# Substitutions in a minibinder against a Luteibacter universal stress protein

The binder covers a largely hydrophobic surface on a universal stress protein from Luteibacter: an exposed β-strand, a neighboring helix with arginines along it, and the start of the chain. The binder itself has 89 residues.

Target sequence, possibly one domain of the protein: MFHHLLVATGSHPRSFRAVCAGLRLAWCTGIPVTILFVVDVSPSGGPASQGSSRDAIAAGERLFARARRIAASLRIGCTCRYGFGSDADSVIAEAMATQDCDLLVLPPPPITKPAAREAGCDV

Starting binder: NDPSILEILVVLIVDGRPVYIPVVIDEREEPVVIRVYNEDGELIFSGKYGADGSVLELYIDEERVRPFRDALMEVLRAIIKQAVERLNQ

This is the structural model for those sequences.
Amino acid sequence: MFHHLLVATGSHPRSFRAVCAGLRLAWCTGIPVTILFVVDVSPSGGPASQGSSRDAIAAGERLFARARRIAASLRIGCTCRYGFGSDADSVIAEAMATQDCDLLVLPPPPITKPAAREAGCDV
Amino acid sequence: NDPSILEILVVLIVDGRPVYIPVVIDEREEPVVIRVYNEDGELIFSGKYGADGSVLELYIDEERVRPFRDALMEVLRAIIKQAVERLNQ
Repeated sequence: MFHHLLVATGSHPRSFRAVCAGLRLAWCTGIPVTILFVVDVSPSGGPASQGSSRDAIAAGERLFARARRIAASLRIGCTCRYGFGSDADSVIAEAMATQDCDLLVLPPPPITKPAAREAGCDV
Repeated sequence: NDPSILEILVVLIVDGRPVYIPVVIDEREEPVVIRVYNEDGELIFSGKYGADGSVLELYIDEERVRPFRDALMEVLRAIIKQAVERLNQ
């Protein structure tokens, strides 16, 4: 049985959809959720238009504010955390261990595989 | 992308390794449609559920889901229950 859900997010285009799905899953299962916002601190950084960690943290604060409002309305235990690192997988693995999470939800890739053509879900 | 269709990637830990499972949930109207794919894009679960709790369609690729079947069904059962309850509001 699952005990703690981690939702790993960042500047990914579908991060807030993943947050909403994770909060709903936590509500359905009755387990708490940790929302992790991953900030890339590598020297080769993010895109030119968002080349500073300050911009990422501002985006994270906006995401956390929205997530906390939803969690409060659904009465879900919700912890919001930043993770800093150059390797998102390592940041996520460390957060799973530190927060004792046993279920993980990620945003889907921005360019989806041909699965959508067989599913009939969005075309 | 239609905002009334939810797409997520669920990650289950199976024998110490992550298994990445795309899940598509369509709750716009009855029936609720839930579809699950593997990493290769192949359909491994499809279910359609009516507001009265009836199962209108159920497809499970038992061989492909076997390594994570119990964990996957725990997640899906919770999603299905909530979606059916929402149809009755």

At the outset, L9 and V11 in the binder's first strand form backbone hydrogen bonds with target L106 and L104. The binder's second helix lies across target F2, L25, W27 and C28, while binder E7 and E27 form salt bridges with target R14 and R24.

All structures and binding effects here are computed and would need experiments to confirm them. Each variant is compared with its parent, the best design up to that point.

## V75L

Binder V75, in the second helix, packs against target F2, L25 and L103. The V75L variant is predicted to bind about as well as the parent, which stays in place. Leucine keeps F2 and L25 but loses L103. The pose shifts, bringing binder A78 against target T29 and breaking the bridge from binder E7 to target R14. Gains and losses may cancel.

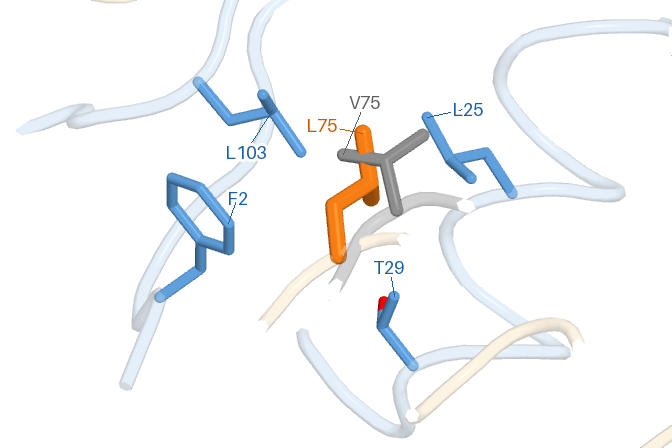
V75L among target F2, L25, T29 and L103, with the old side chain in gray, the new one in orange and target residues in blue. Only one of the repeated predictions is pictured each time, with dashes for its possible hydrogen bonds; the text counts only contacts that most of the models share.

## I79L

Binder I79, a turn further along, only grazes target R24 and L25. The predicted verdict on I79L is greatly improved binding, and it becomes the parent. Leucine packs against L25, and in the shifted pose binder D2 gains a backbone hydrogen bond to target R17. Moving the side chain's branch one carbon outward probably lets the same hydrophobic volume fit better.

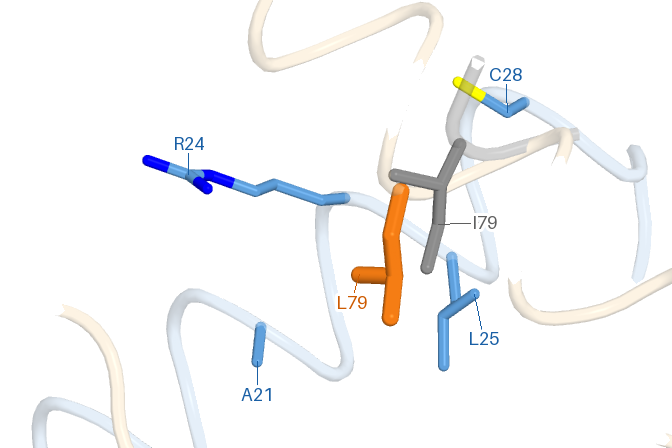
I79L beside target A21, R24, L25 and C28.

## V75L on the I79L parent

Binder V75 still touches target F2, L25 and L103 in this background. The modelled affinity conferred by V75L trails that of the parent, so valine stays. L103 is again lost, and although binder L6 reaches target R24, binder D2 and I5 lose their backbone hydrogen bonds to target R17. The larger side chain seems tolerable in the starting pose but costly alongside L79.

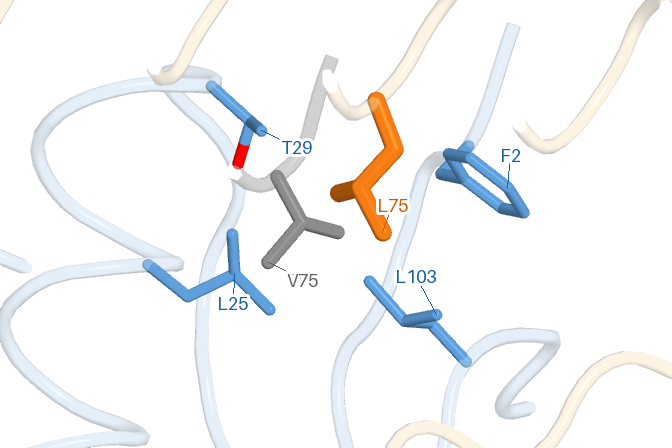
V75L with target F2, L25, T29 and L103.

## E7A + V11H + L12V + A78Q

In the first strand, binder E7 brushes target R14 and P108, V11 pairs with L104 and packs on it and L106, and L12 touches F2. Helical A78 rests on target C28. With these substitutions, the binder is expected to grip far worse, and they are dropped. No reliable pose emerges. Polar histidine and glutamine may suit these hydrophobic sites poorly, but the effects cannot be separated.

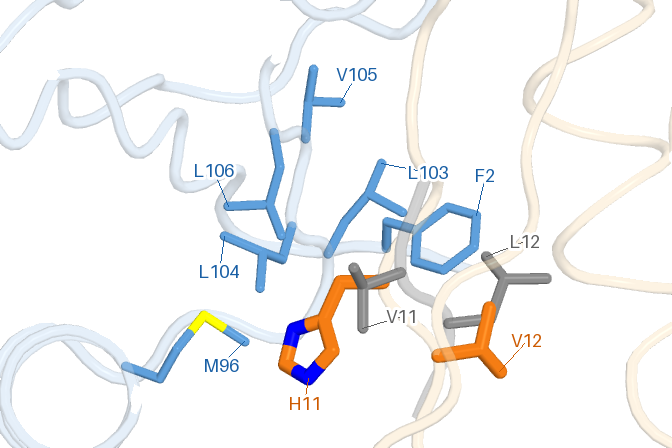
V11H and L12V laid onto the parent's pose, near target F2, M96 and L103 through L106.

## L9M

Binder L9 meets target L106 through both backbone and side chain. I'd call L9M neutral for predicted binding, and leucine is retained. Methionine preserves the hydrogen bonding and the packing, which suggests that a flexible hydrophobic chain of similar size can do the same job.

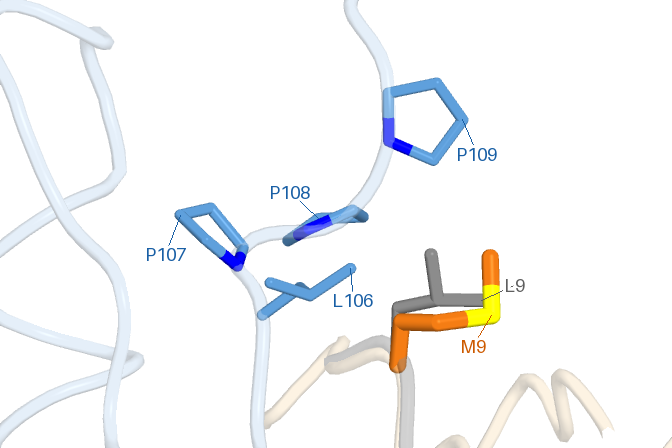
L9M next to target L106, P107, P108 and P109.

## E7D

Binder E7 lies only loosely against target R14 and P108 in this parent. In the model, E7D seems to leave complex formation unaffected, and it is not adopted. Aspartate packs on P108, while binder E74 loses its packing on target M1. Shortening the side chain may matter little because the negative charge near R14 remains.

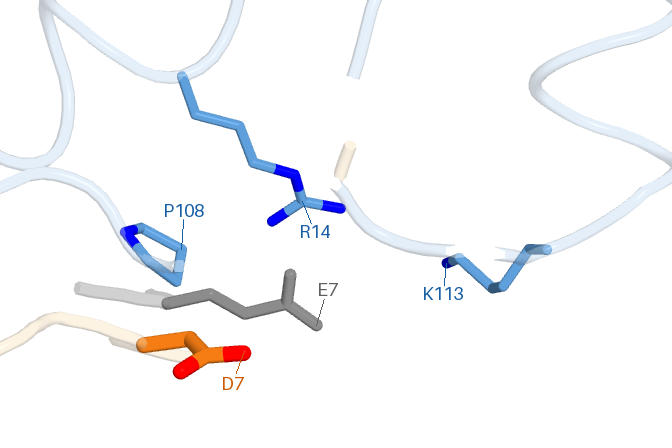
E7D with target R14, P108 and K113.

## L9Y

This substitution puts an aromatic ring where binder L9 pairs with and packs on target L106. The L9Y variant is predicted to bind less avidly than the parent and is set aside. Tyrosine keeps the L106 contacts and adds target P109, but binder D2 loses its hydrogen bond to target R17. Since methionine is tolerated, the ring's rigid bulk is a plausible cause.

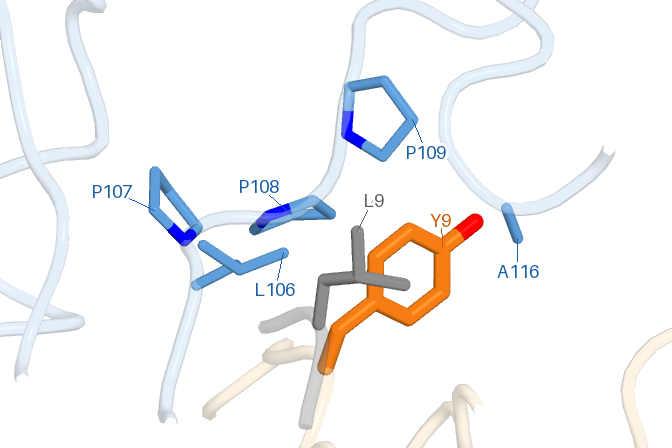
L9Y beside target L106 through P109 and A116.

## V11M + R35N + A78K + Q82G

Binder V11 sits against target L104 and L106, A78 against C28, and Q82 against R24, W27 and C28. Binder R35, in the third strand, has no lasting contact. The computed verdict is sharply reduced binding, so the parent stands. The complex has no dependable pose. Glycine removes a packing side chain and tends to weaken helices, while lysine puts a charge at a small hydrophobic contact, but neither is tested alone.

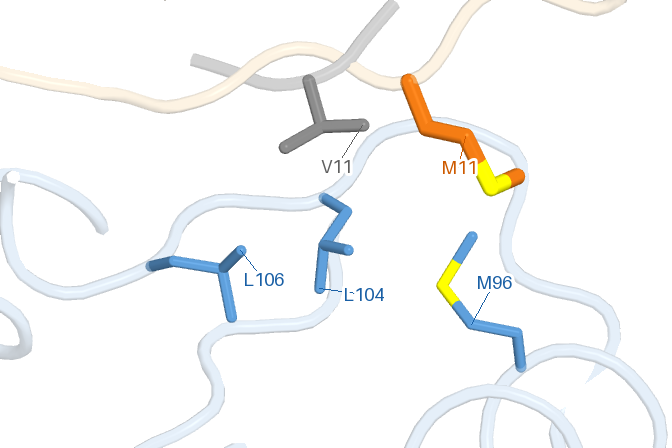
V11M near target M96, L104 and L106.

## L79M

Binder L79 packs against target L25. The predicted affinity conferred by L79M falls far below the parent's, and leucine stays. Methionine makes no steady target contact, and the binder also loses the I5 hydrogen bond to target R17 and the E74 packing on target M1. With isoleucine and methionine both faring much worse, this site appears to select for leucine's shape as well as its hydrophobicity.

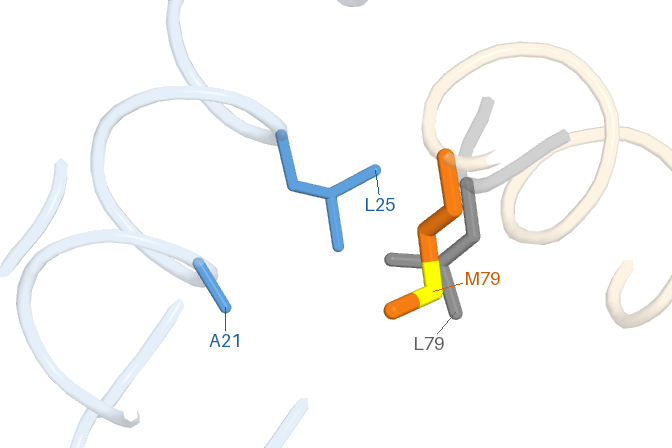
L79M opposite target A21 and L25.

## P22F

Binder P22, in the second strand, has no persistent contact with the target. With P22F, the binder is predicted to grip better, and this variant becomes the parent. Phenylalanine packs on target P108 and P114, and binder L6 reaches target R24. Aromatic rings stack well against prolines, which may outweigh the loss of binder D2 and I5 from target R17 and of binder L12 from target F2.

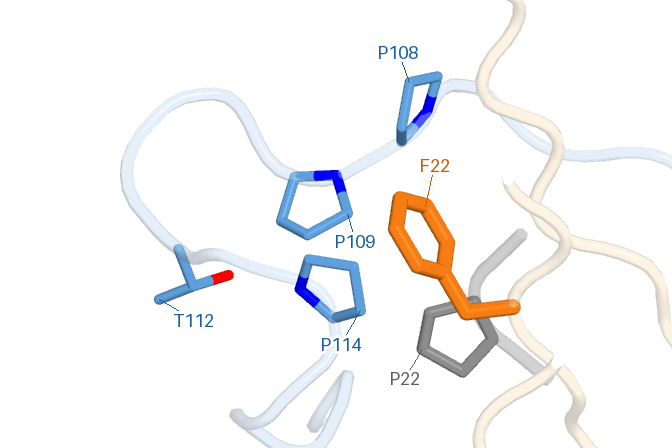
P22F among target P108, P109, T112 and P114.

## P31T

Binder P31 lies in a loop and makes no regular target contact. I'd call P31T a heavy loser for predicted binding, and it is discarded. No convincing pose is found, and direct contacts do not explain why. Proline restricts the backbone, so it may help hold the binder's own fold.

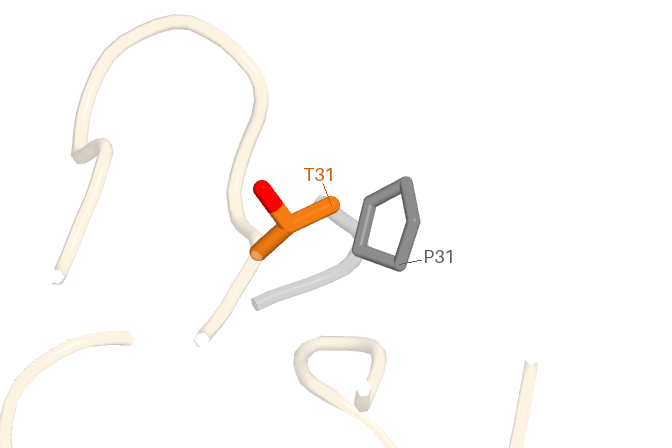
P31T laid onto the parent's pose, with no target residue close enough to draw.

## V24T + E39P + A71S + E85H

Binder V24 in the second strand grazes target P114, and helical A71 grazes target F2. Binder E39 in a loop and E85 in the second helix make no steady contact. This set seems to strongly disfavor the modelled complex and is not kept. T24 loses touch with the target, S71 still grazes F2, and P39 and H85 stay uninvolved. Binder L6 leaves target R24 and binder V11 leaves target L106, but these changes do not identify a cause.

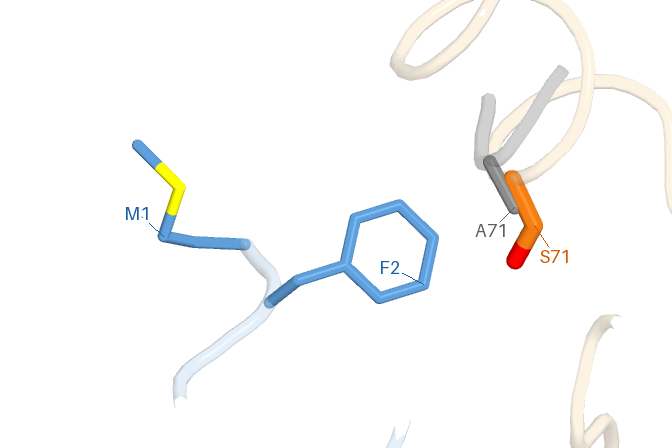
A71S beside target M1 and F2.

## Y20E

Binder Y20, in the second strand, lightly touches target L106. The Y20E variant is expected to bind less avidly than the parent, so tyrosine remains. Glutamate forms a salt bridge with target K113, and the pose shifts. Binder I13 gains backbone pairing with target D102, among other gains, while binder E27 loses its bridge to target R24 and V11 its packing on target L106. An exposed ion pair may be poor compensation for removing a ring beside a hydrophobic strand.

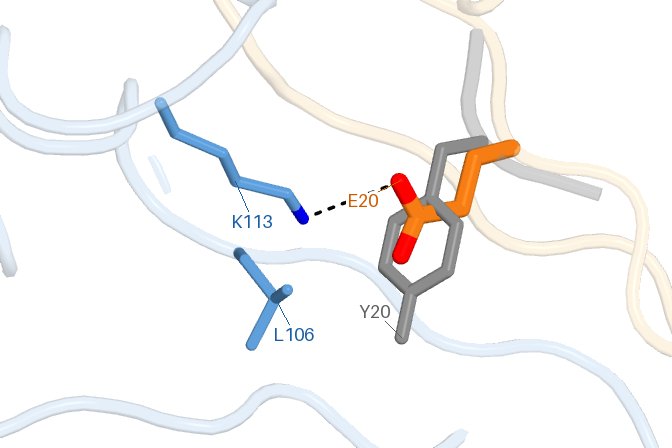
Y20E with target L106 and K113.

## Y37F + E39W + D70E + Q82E

Binder Y37, in the third strand, packs on target P114. Binder Q82 hydrogen-bonds to target R24 and packs on it, W27 and C28, while binder E39 and D70 have no steady contact. The predicted verdict is much weaker binding, and the parent is unchanged. E82 gains a salt bridge to R24 but loses W27, F37 only brushes target A116, and W39 and E70 add no contacts. Lost packing may contribute, though no single substitution can be blamed.

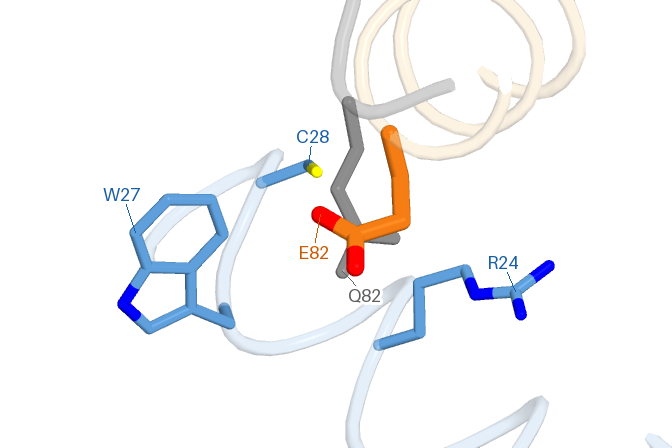
Q82E against target R24, W27 and C28.

## E74M

Binder E74, in the second helix, packs on target M1 and F2. The computed affinity conferred by E74M trails the parent's by a wide margin, so glutamate stays. Methionine touches the same residues, but the pose moves, bringing binder I13 to target D102 and taking binder V11 off target L106. The contacts give no clear explanation, although the carboxylate may be valuable near the target's amino terminus.

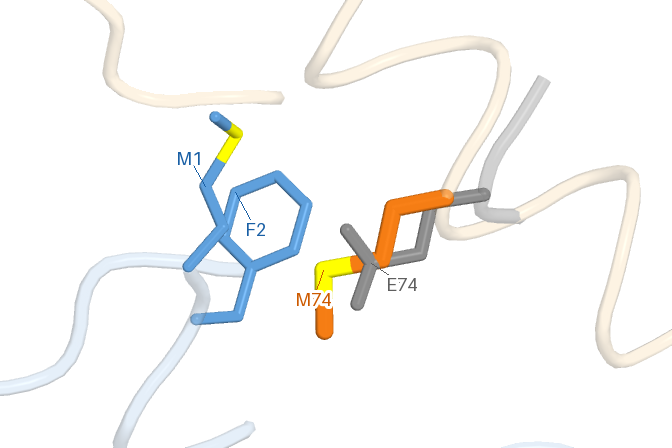
E74M next to target M1 and F2.

## E7K

In this parent, binder E7 forms a salt bridge with target R14 and packs on P108. With E7K, the binder is expected to grip far worse, and the substitution is rejected. Lysine keeps P108 but loses the bridge, and the pose shifts. Aspartate's earlier tolerance supports charge as the reason, since lysine would repel the nearby arginine.

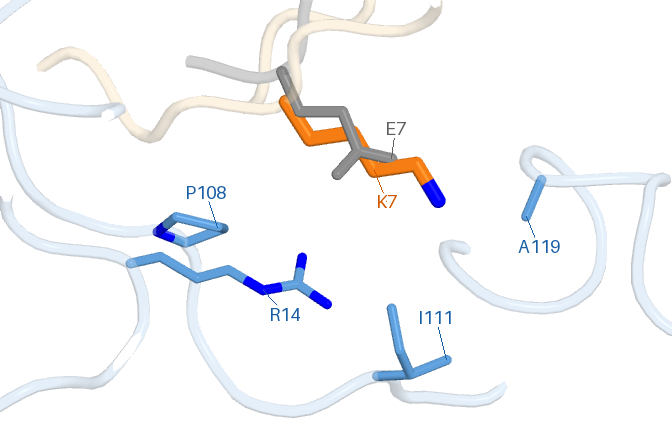
E7K among target R14, P108, I111 and A119.

## N1D + F45Y + Q82M + R86Y

Of these binder residues, only Q82 steadily engages the target, at R24, W27 and C28. N1 is at the chain's start, F45 in the fourth strand and R86 late in the second helix. I'd call the combination a winner for predicted binding, and it becomes the parent.

M82 packs on target R24, L25 and C28 and has a backbone hydrogen bond to R24. Y86 also packs on R24, while D1 and Y45 make no steady contact. As the pose shifts, binder K81 hydrogen-bonds to target C28 and binder A78 leaves it. Broader nonpolar coverage of the target helix is a plausible reason, but no substitution is isolated. Binder L6 leaves target R24 and V11 leaves target L106 here too, so those contacts appear dispensable.

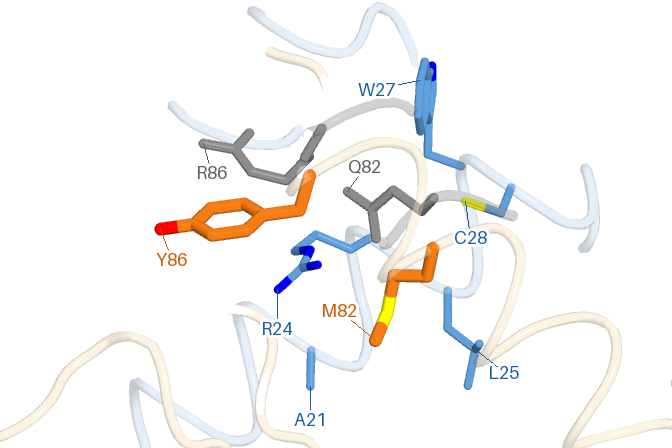
Q82M and R86Y along target A21, R24, L25, W27 and C28.

## I5E + V10L + V11Y + V75Y

Binder I5 has a backbone hydrogen bond to target R17, V10 skims target L103 through V105, V11 pairs with L104, and V75 packs on F2 and L103. Relative to the parent, this set seems to strongly disfavor the computed complex, and it is dropped. L10 packs on L103 and V105, and Y11 reaches L106, but E5 loses R17 and Y75 trades L103 for M1. The pose shifts, pulling binder I8 off target V105 and I13 off target M96 and D102. The larger side chains may collectively crowd the interface.

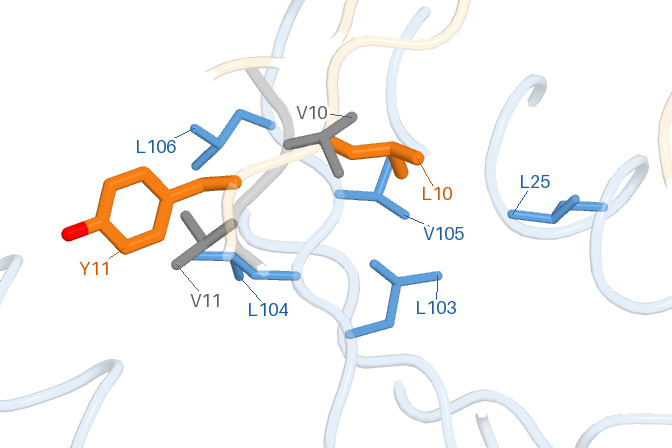
V11Y and V10L beside target L25 and L103 through L106.

## The resulting design

The best design carries I79L, P22F and N1D + F45Y + Q82M + R86Y. It is predicted to bind far better than the starting binder, with a confidently modelled interface.

Final binder: DDPSILEILVVLIVDGRPVYIFVVIDEREEPVVIRVYNEDGELIYSGKYGADGSVLELYIDEERVRPFRDALMEVLRALIKMAVEYLNQ

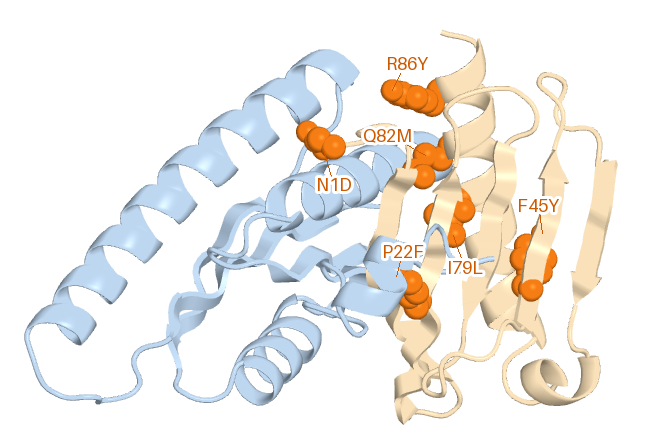
The whole final complex, with the target in pale blue, the binder in pale orange and side chains that differ from the start as orange spheres.

## What this target wants

The predictions favor a binder strand paired with target L104 and L106. Binder position 9 takes leucine or methionine better than tyrosine. Valine is the safest choice at 11, although its replacements appear only in combinations. Binder position 7 favors an acid near target R14, and phenylalanine at 22 adds packing on target P108.

On the binder helix, the predictions favor leucine at 79 against target L25, compact valine at 75 against target F2 and L103, and glutamate at 74 by the target's amino terminus. Methionine at 82 and tyrosine at 86 cover target R24 and its surroundings, with support only as part of a group.

They argue against a positive charge at binder position 7, added bulk at 75, methionine at 74 or 79, and trading binder Y20 for a salt bridge. Binder P31 is also worth preserving, even though it makes no steady contact with the target.